Designing a minibinder against an AbiEi antitoxin domain protein

The target was a bacterial AbiEi antitoxin C-terminal domain-containing protein.

Target sequence: MNNKEKIRISNIEKTIIDCLTYPRYCGGITEIAKGIWIVKDKLDYKTLLNYVNRQNKNVVAKRLGYLLELLNIGDSNIILGLKKYVRDRYDLFDPTLSVKRIDRNSWRLIDNVGQKQIKNIIRF

Starting binder sequence: SKIERLAQLAFKLIAKDGQFKGDLKEVYKKTDELLDLVKEIQDLEKEESIDKAIEVLEKYENTNFKDIDDYIKALDISIEKLEKIIKEAKQ

Nothing was measured in the laboratory: all structures and binding effects were computed predictions.

The first candidate carried D32->Q in the binder's second helix, where the aspartate had formed a salt bridge with target R108. Predicted binding was essentially unchanged, and the starting design was retained. Glutamine made a hydrogen bond to the same arginine, which suggested that a neutral polar partner could stand in for the charged one.

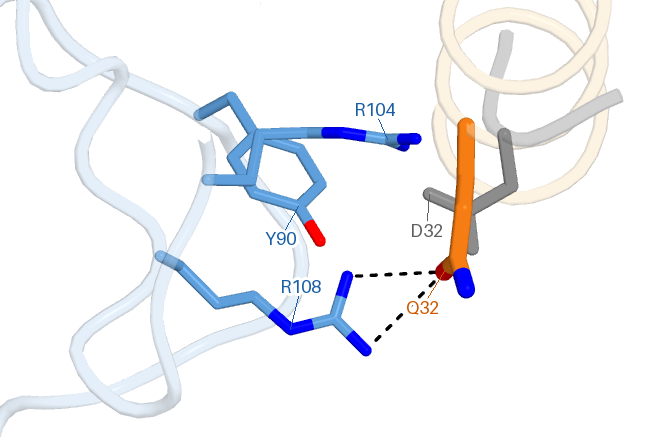
D32->Q beside target Y90, R104 and R108, with the old side chain in gray, the new one in orange and target residues in blue. These views use one predicted model apiece and draw its polar contacts as dashes; a bond that most other predictions lack is treated as absent in the text.

Next, L35->A shortened a helix 2 leucine that had rested against target Y90, I102 and R104. This was predicted to weaken binding. Alanine reached only R104, and binder K39 and Q42 also lost contacts. The leucine probably filled a space between the tyrosine and isoleucine that a methyl group could not span.

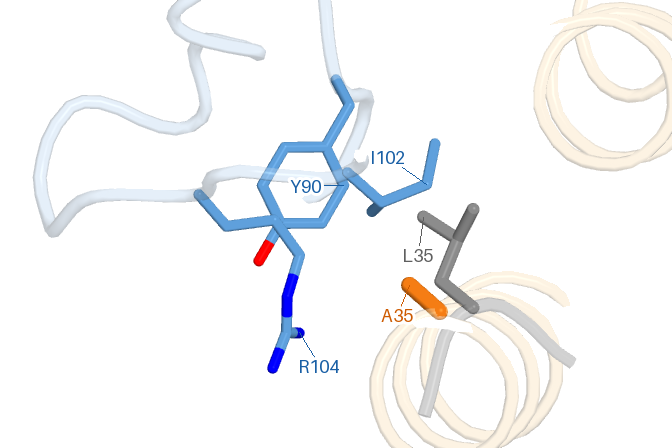
L35->A with target Y90, I102 and R104.

One candidate combined A7->D in helix 1 with Y28->I in helix 2. The alanine had touched target V99, R101 and I102, and the tyrosine had lain against target D88 and R89. The pair was predicted to bind far more weakly than the starting design. No reliable bound arrangement emerged. Placing a charge near valine and isoleucine may have been costly, but this candidate could not separate the two changes.

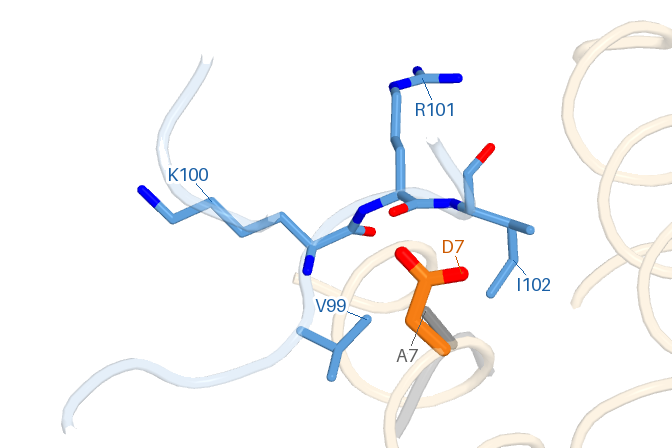
A7->D laid onto the earlier design's pose, with target V99, K100, R101 and I102.

Y28->I was then made alone, replacing the ring beside target D88 and R89. Predicted binding weakened, although isoleucine touched both residues and binder D32 gained a salt bridge with target R104. A flat ring may have suited this surface better than a branched chain. The milder loss also implied that A7->D had added to the damage in the preceding pair.

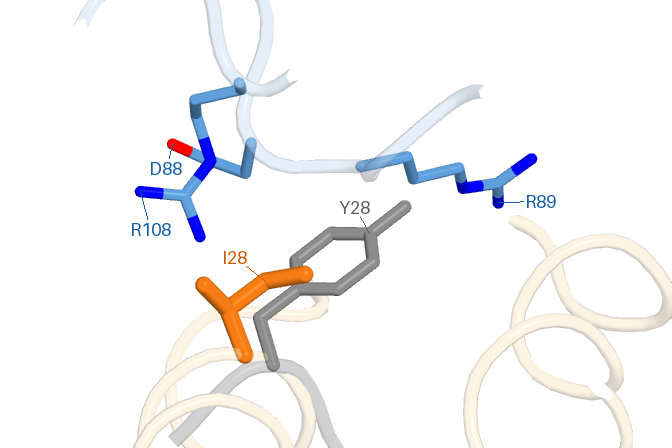
Y28->I with target D88, R89 and R108.

L35->F put an aromatic ring where leucine had met target Y90, I102 and R104. The change was predicted to weaken binding greatly. Phenylalanine kept those neighbors and reached target I110, but binder Q42 lost its hydrogen bond to the backbone of target K100. Since alanine had also fared poorly and cost the same bond, the site seemed to need something of leucine's size and shape.

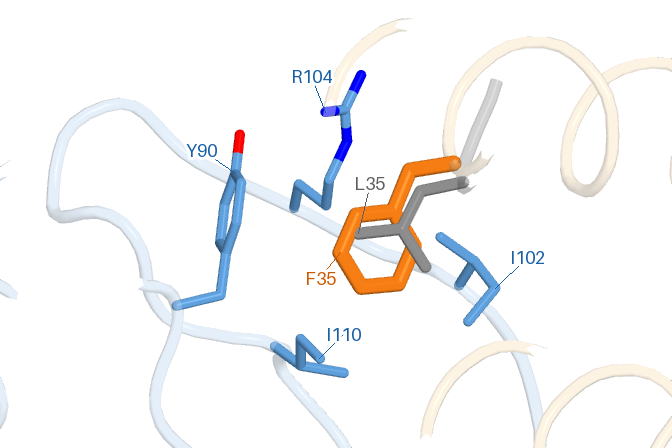
L35->F with target Y90, I102, R104 and I110.

A7->L and L35->E came together, altering the alanine beside target V99, R101 and I102 and the leucine beside target Y90, I102 and R104. Binding was predicted to be much weaker, and the binder could not be placed with confidence. Crowding at position 7 and a charge in the largely nonpolar site around position 35 were both plausible causes.

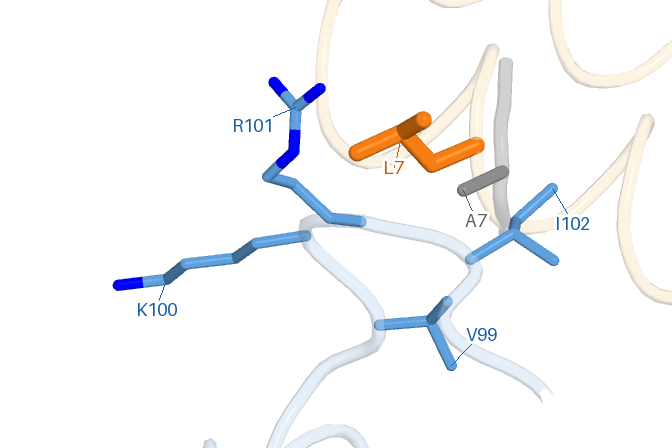
A7->L with target V99, K100, R101 and I102.

In helix 1, D17->Q neutralized an aspartate that had formed a salt bridge with target R89. This candidate was predicted to bind more weakly. Glutamine only grazed the arginine, so the loss of the charge pair was the likely reason. The same substitution had been tolerated at position 32, a reminder that salt bridges differ in value.

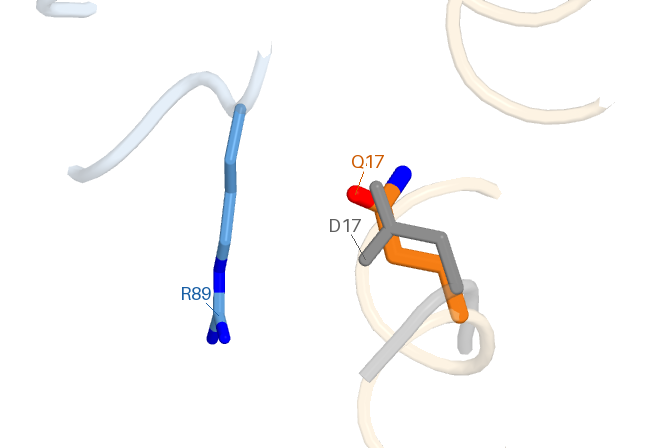
D17->Q with target R89.

Near the start of helix 1, I3->N replaced an isoleucine that had leaned on target R101. The change was predicted to strengthen binding, and this became the best design so far. Asparagine made only slight contact with target K100 and R101. Binder A7 now touched K100, while binder E45 lost its salt bridge with R101 and binder K39 came near that like-charged arginine. These contacts did not readily explain the gain.

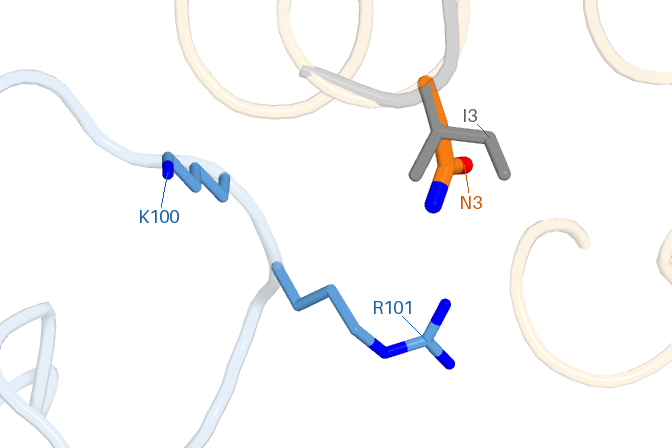
I3->N with target K100 and R101.

On that background, A10->L in helix 1 was paired with D43->M in helix 2. The alanine had scarcely reached target I102, and the aspartate had formed a salt bridge with target R101. Together they were predicted to weaken binding sharply. Leucine settled against I102, but methionine found no lasting partner, and binder A7 lost contact with target K100 and R101. The missing salt bridge, the added bulk or both may have been responsible.

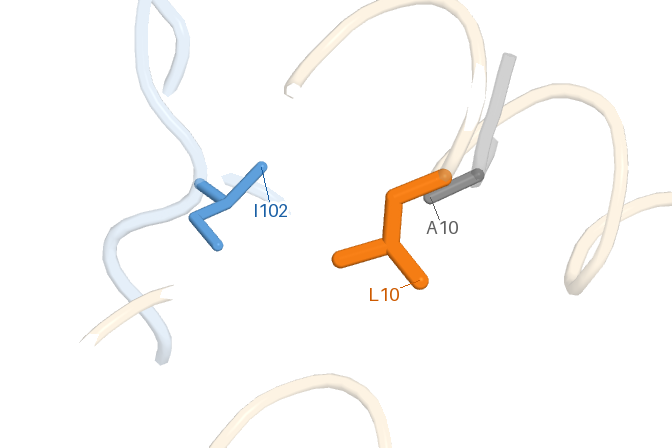
A10->L with target I102.

D17->E lengthened the acidic side chain paired with target R89 by one methylene group. The candidate was predicted to bind more weakly than the best design so far. Glutamate kept the salt bridge and also lay against the arginine, so the contacts offered no clear explanation. Possibly the longer, more flexible chain was costlier to hold in place in this design.

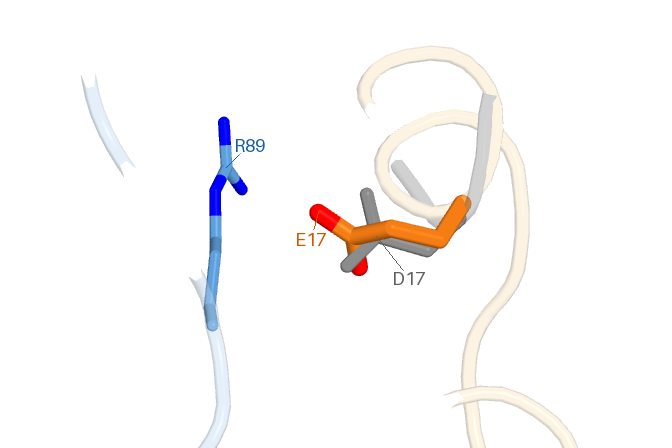
D17->E with target R89.

Nearby in helix 1, A15->M enlarged an alanine that had only brushed target R89. Weaker binding was predicted. The new residue made a backbone hydrogen bond with R89, binder D17 gained packing against that arginine, and binder D32 gained a hydrogen bond to target Y90. The added contacts left the loss unexplained.

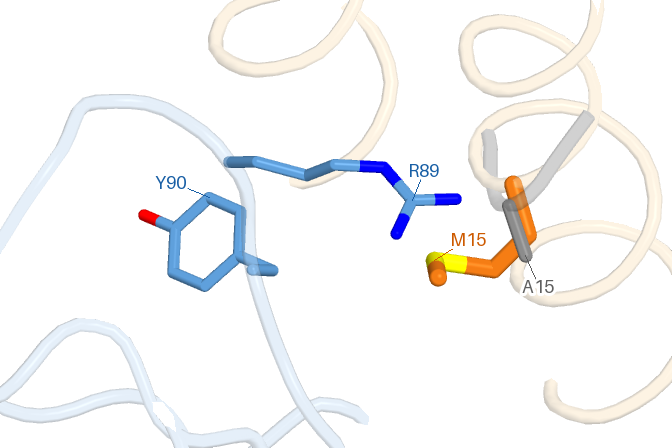
A15->M with target R89 and Y90.

Q42->W replaced a helix 2 glutamine that had rested on target R101 and hydrogen bonded to the backbone of target I102. This was predicted to weaken binding severely. Tryptophan touched both residues but lacked the hydrogen bond, and binder V38 and K39 lost contact with I102. The large ring probably held the helix away from the target loop, whose backbone a slim amide could reach.

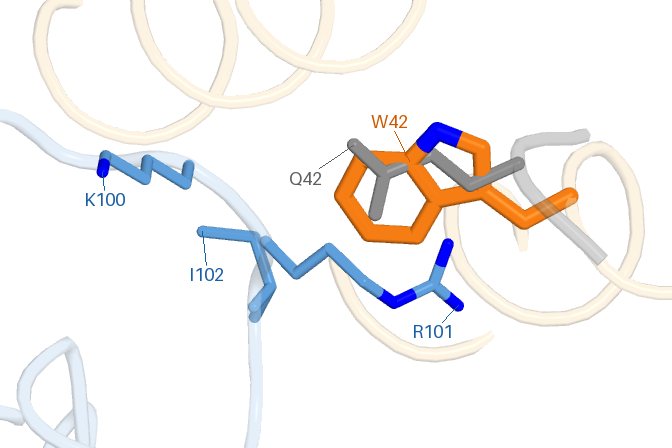
Q42->W with target K100, R101 and I102.

N3->D and D17->Y were made together in helix 1. The asparagine had lightly touched target K100 and R101, and the aspartate had paired with target R89. The result was predicted to bind far more weakly. Binder D3 gained a salt bridge with R101, while the tyrosine lay on R89 and hydrogen bonded to the backbone of target Y90. Losing the R89 salt bridge probably contributed, as with D17->Q, though neither change was tested alone.

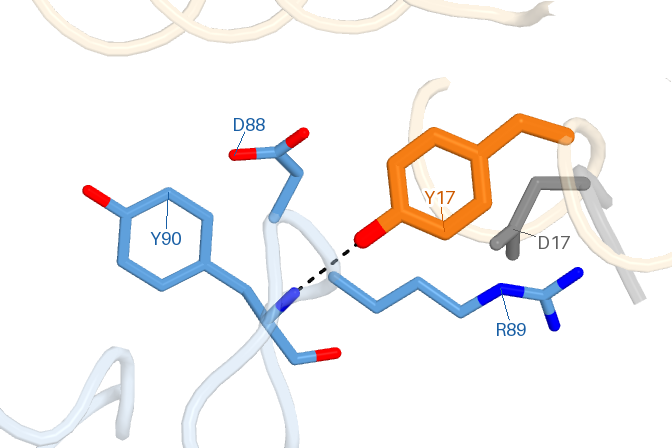
D17->Y with target D88, R89 and Y90.

Another helix 1 pair was A7->G with G18->K. The alanine had sat against target V99, K100 and R101, and the glycine had hardly touched target R89. This candidate was predicted to bind more tightly, and both changes were carried forward. The new glycine made little contact, while the lysine lay along R89. Binder Q8 reached target S98, and target R101 gained a backbone hydrogen bond with binder Q42 and a salt bridge with binder E45. Removing the methyl may have let the loop settle, or the lysine's long chain may have supplied useful packing.

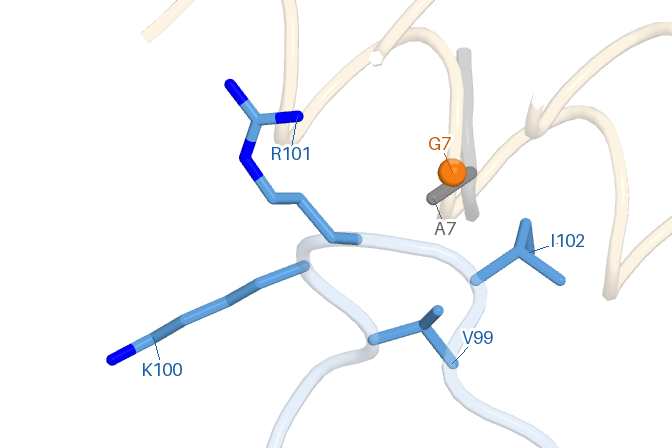
A7->G with target V99, K100, R101 and I102.

T31->I altered a helix 2 threonine that had no consistent contact with the target. The change was predicted to strengthen binding and joined the best design so far. Isoleucine packed against target Y90, and binder K39 gained a salt bridge with target D103, though it also approached the like charge of target R101. The larger nonpolar side chain probably extended the hydrophobic patch around the tyrosine ring.

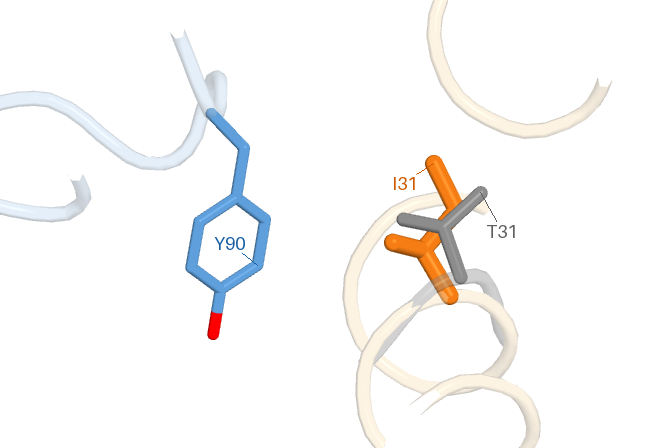
T31->I with target Y90.

In helix 3, D51->E exchanged one acid for another at a position with no stable target contact. Predicted binding stayed about the same, and the change was not kept. Glutamate found no partner either, as might be expected away from the interface.

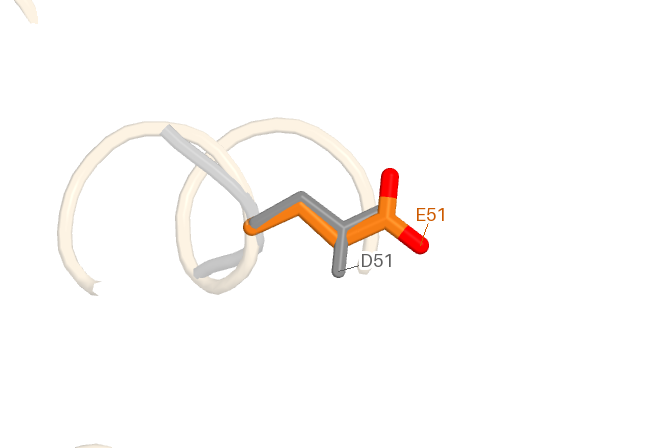
D51->E, with no target residue close enough to be drawn.

E4->V in helix 1 was combined with D32->P in helix 2. The glutamate had hydrogen bonded to target S98 and touched target K100, while the aspartate had hydrogen bonded to target Y90 and paired with target R108. Much weaker binding was predicted. Valine kept only the K100 contact, proline touched target R104, and binder F11 and I14 lost contact with target V99 and Y90, respectively. Lost polar bonds and proline's tendency to distort helices were both likely contributors.

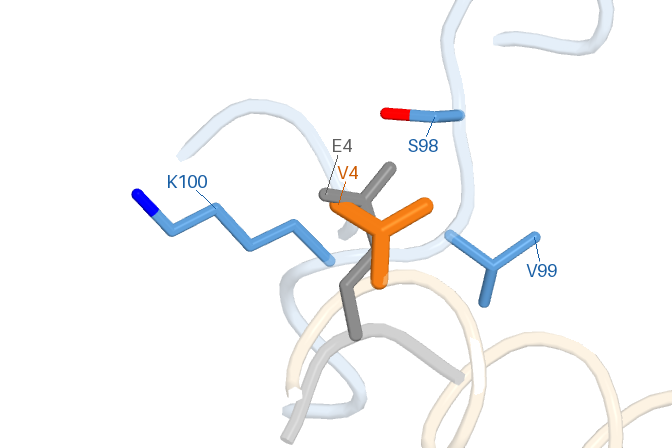
E4->V with target S98, V99 and K100.

N3->Q and D17->E lengthened two helix 1 residues, the first barely in reach of target K100 and R101, the second packed and charge paired with target R89. Predicted binding was little different, so neither was adopted. Glutamine rested on R101 and glutamate preserved the R89 contacts, while binder K39 lost its salt bridge with target D103. D17->E had been unfavorable earlier, so either glutamine compensated or the intervening changes made glutamate easier to accommodate.

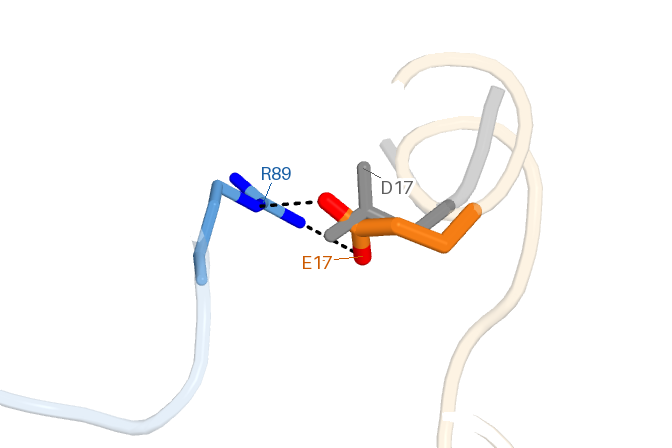
D17->E with target R89.

D36->H replaced the helix 2 aspartate that had formed a salt bridge with target R104. This was predicted to weaken binding. Histidine only skimmed the arginine and, being mostly neutral, probably could not replace the attraction of a carboxylate.

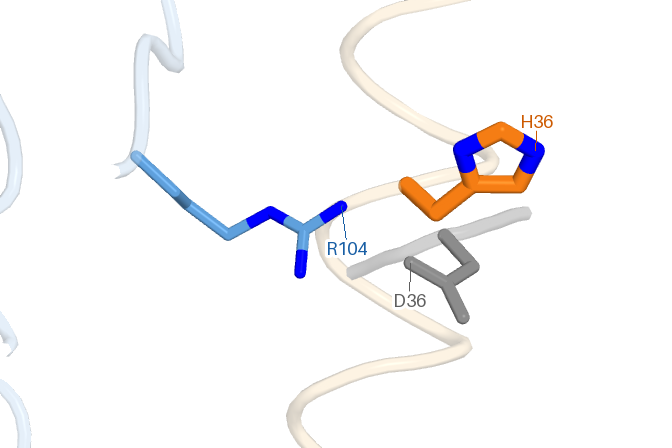
D36->H with target R104.

The best design overall carried I3->N, A7->G, G18->K and T31->I. It was predicted to bind far more tightly than the starting design, and its interface was modelled with confidence.

Final binder sequence: SKNERLGQLAFKLIAKDKQFKGDLKEVYKKIDELLDLVKEIQDLEKEESIDKAIEVLEKYENTNFKDIDDYIKALDISIEKLEKIIKEAKQ

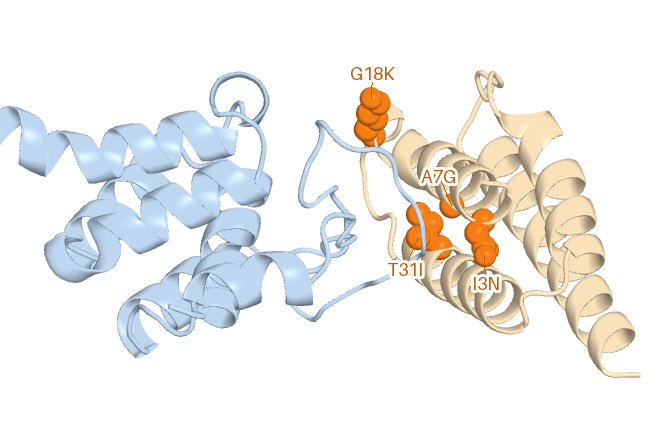
The final complex, with the target in pale blue, the binder in pale orange and side chains that differ from the start as orange spheres.

Overall, the predictions favored a binder that met the target's arginine-rich loops with acidic side chains around a closely fitted nonpolar center. That center included binder I31 against target Y90, binder L35 against target Y90, I102 and R104, and binder F11, never varied, against target L92, V99 and I110. Around it, binder D17, D32, D36 and D43 paired with target R89, R108, R104 and R101, respectively. An acid was favored at positions 17 and 36, with aspartate the safer choice at 17, whereas position 32 tolerated glutamine.

The predictions also favored glutamine at binder position 42 to reach the target backbone, tyrosine over isoleucine at 28, asparagine over isoleucine at 3, and glycine at 7 together with lysine at 18. They argued against shrinking or enlarging binder L35 and against added bulk at 15 or 42. Less certainly, since these came only in pairs, they disfavored large or charged residues at 7, proline at 32 and loss of the acids at 4 and 43.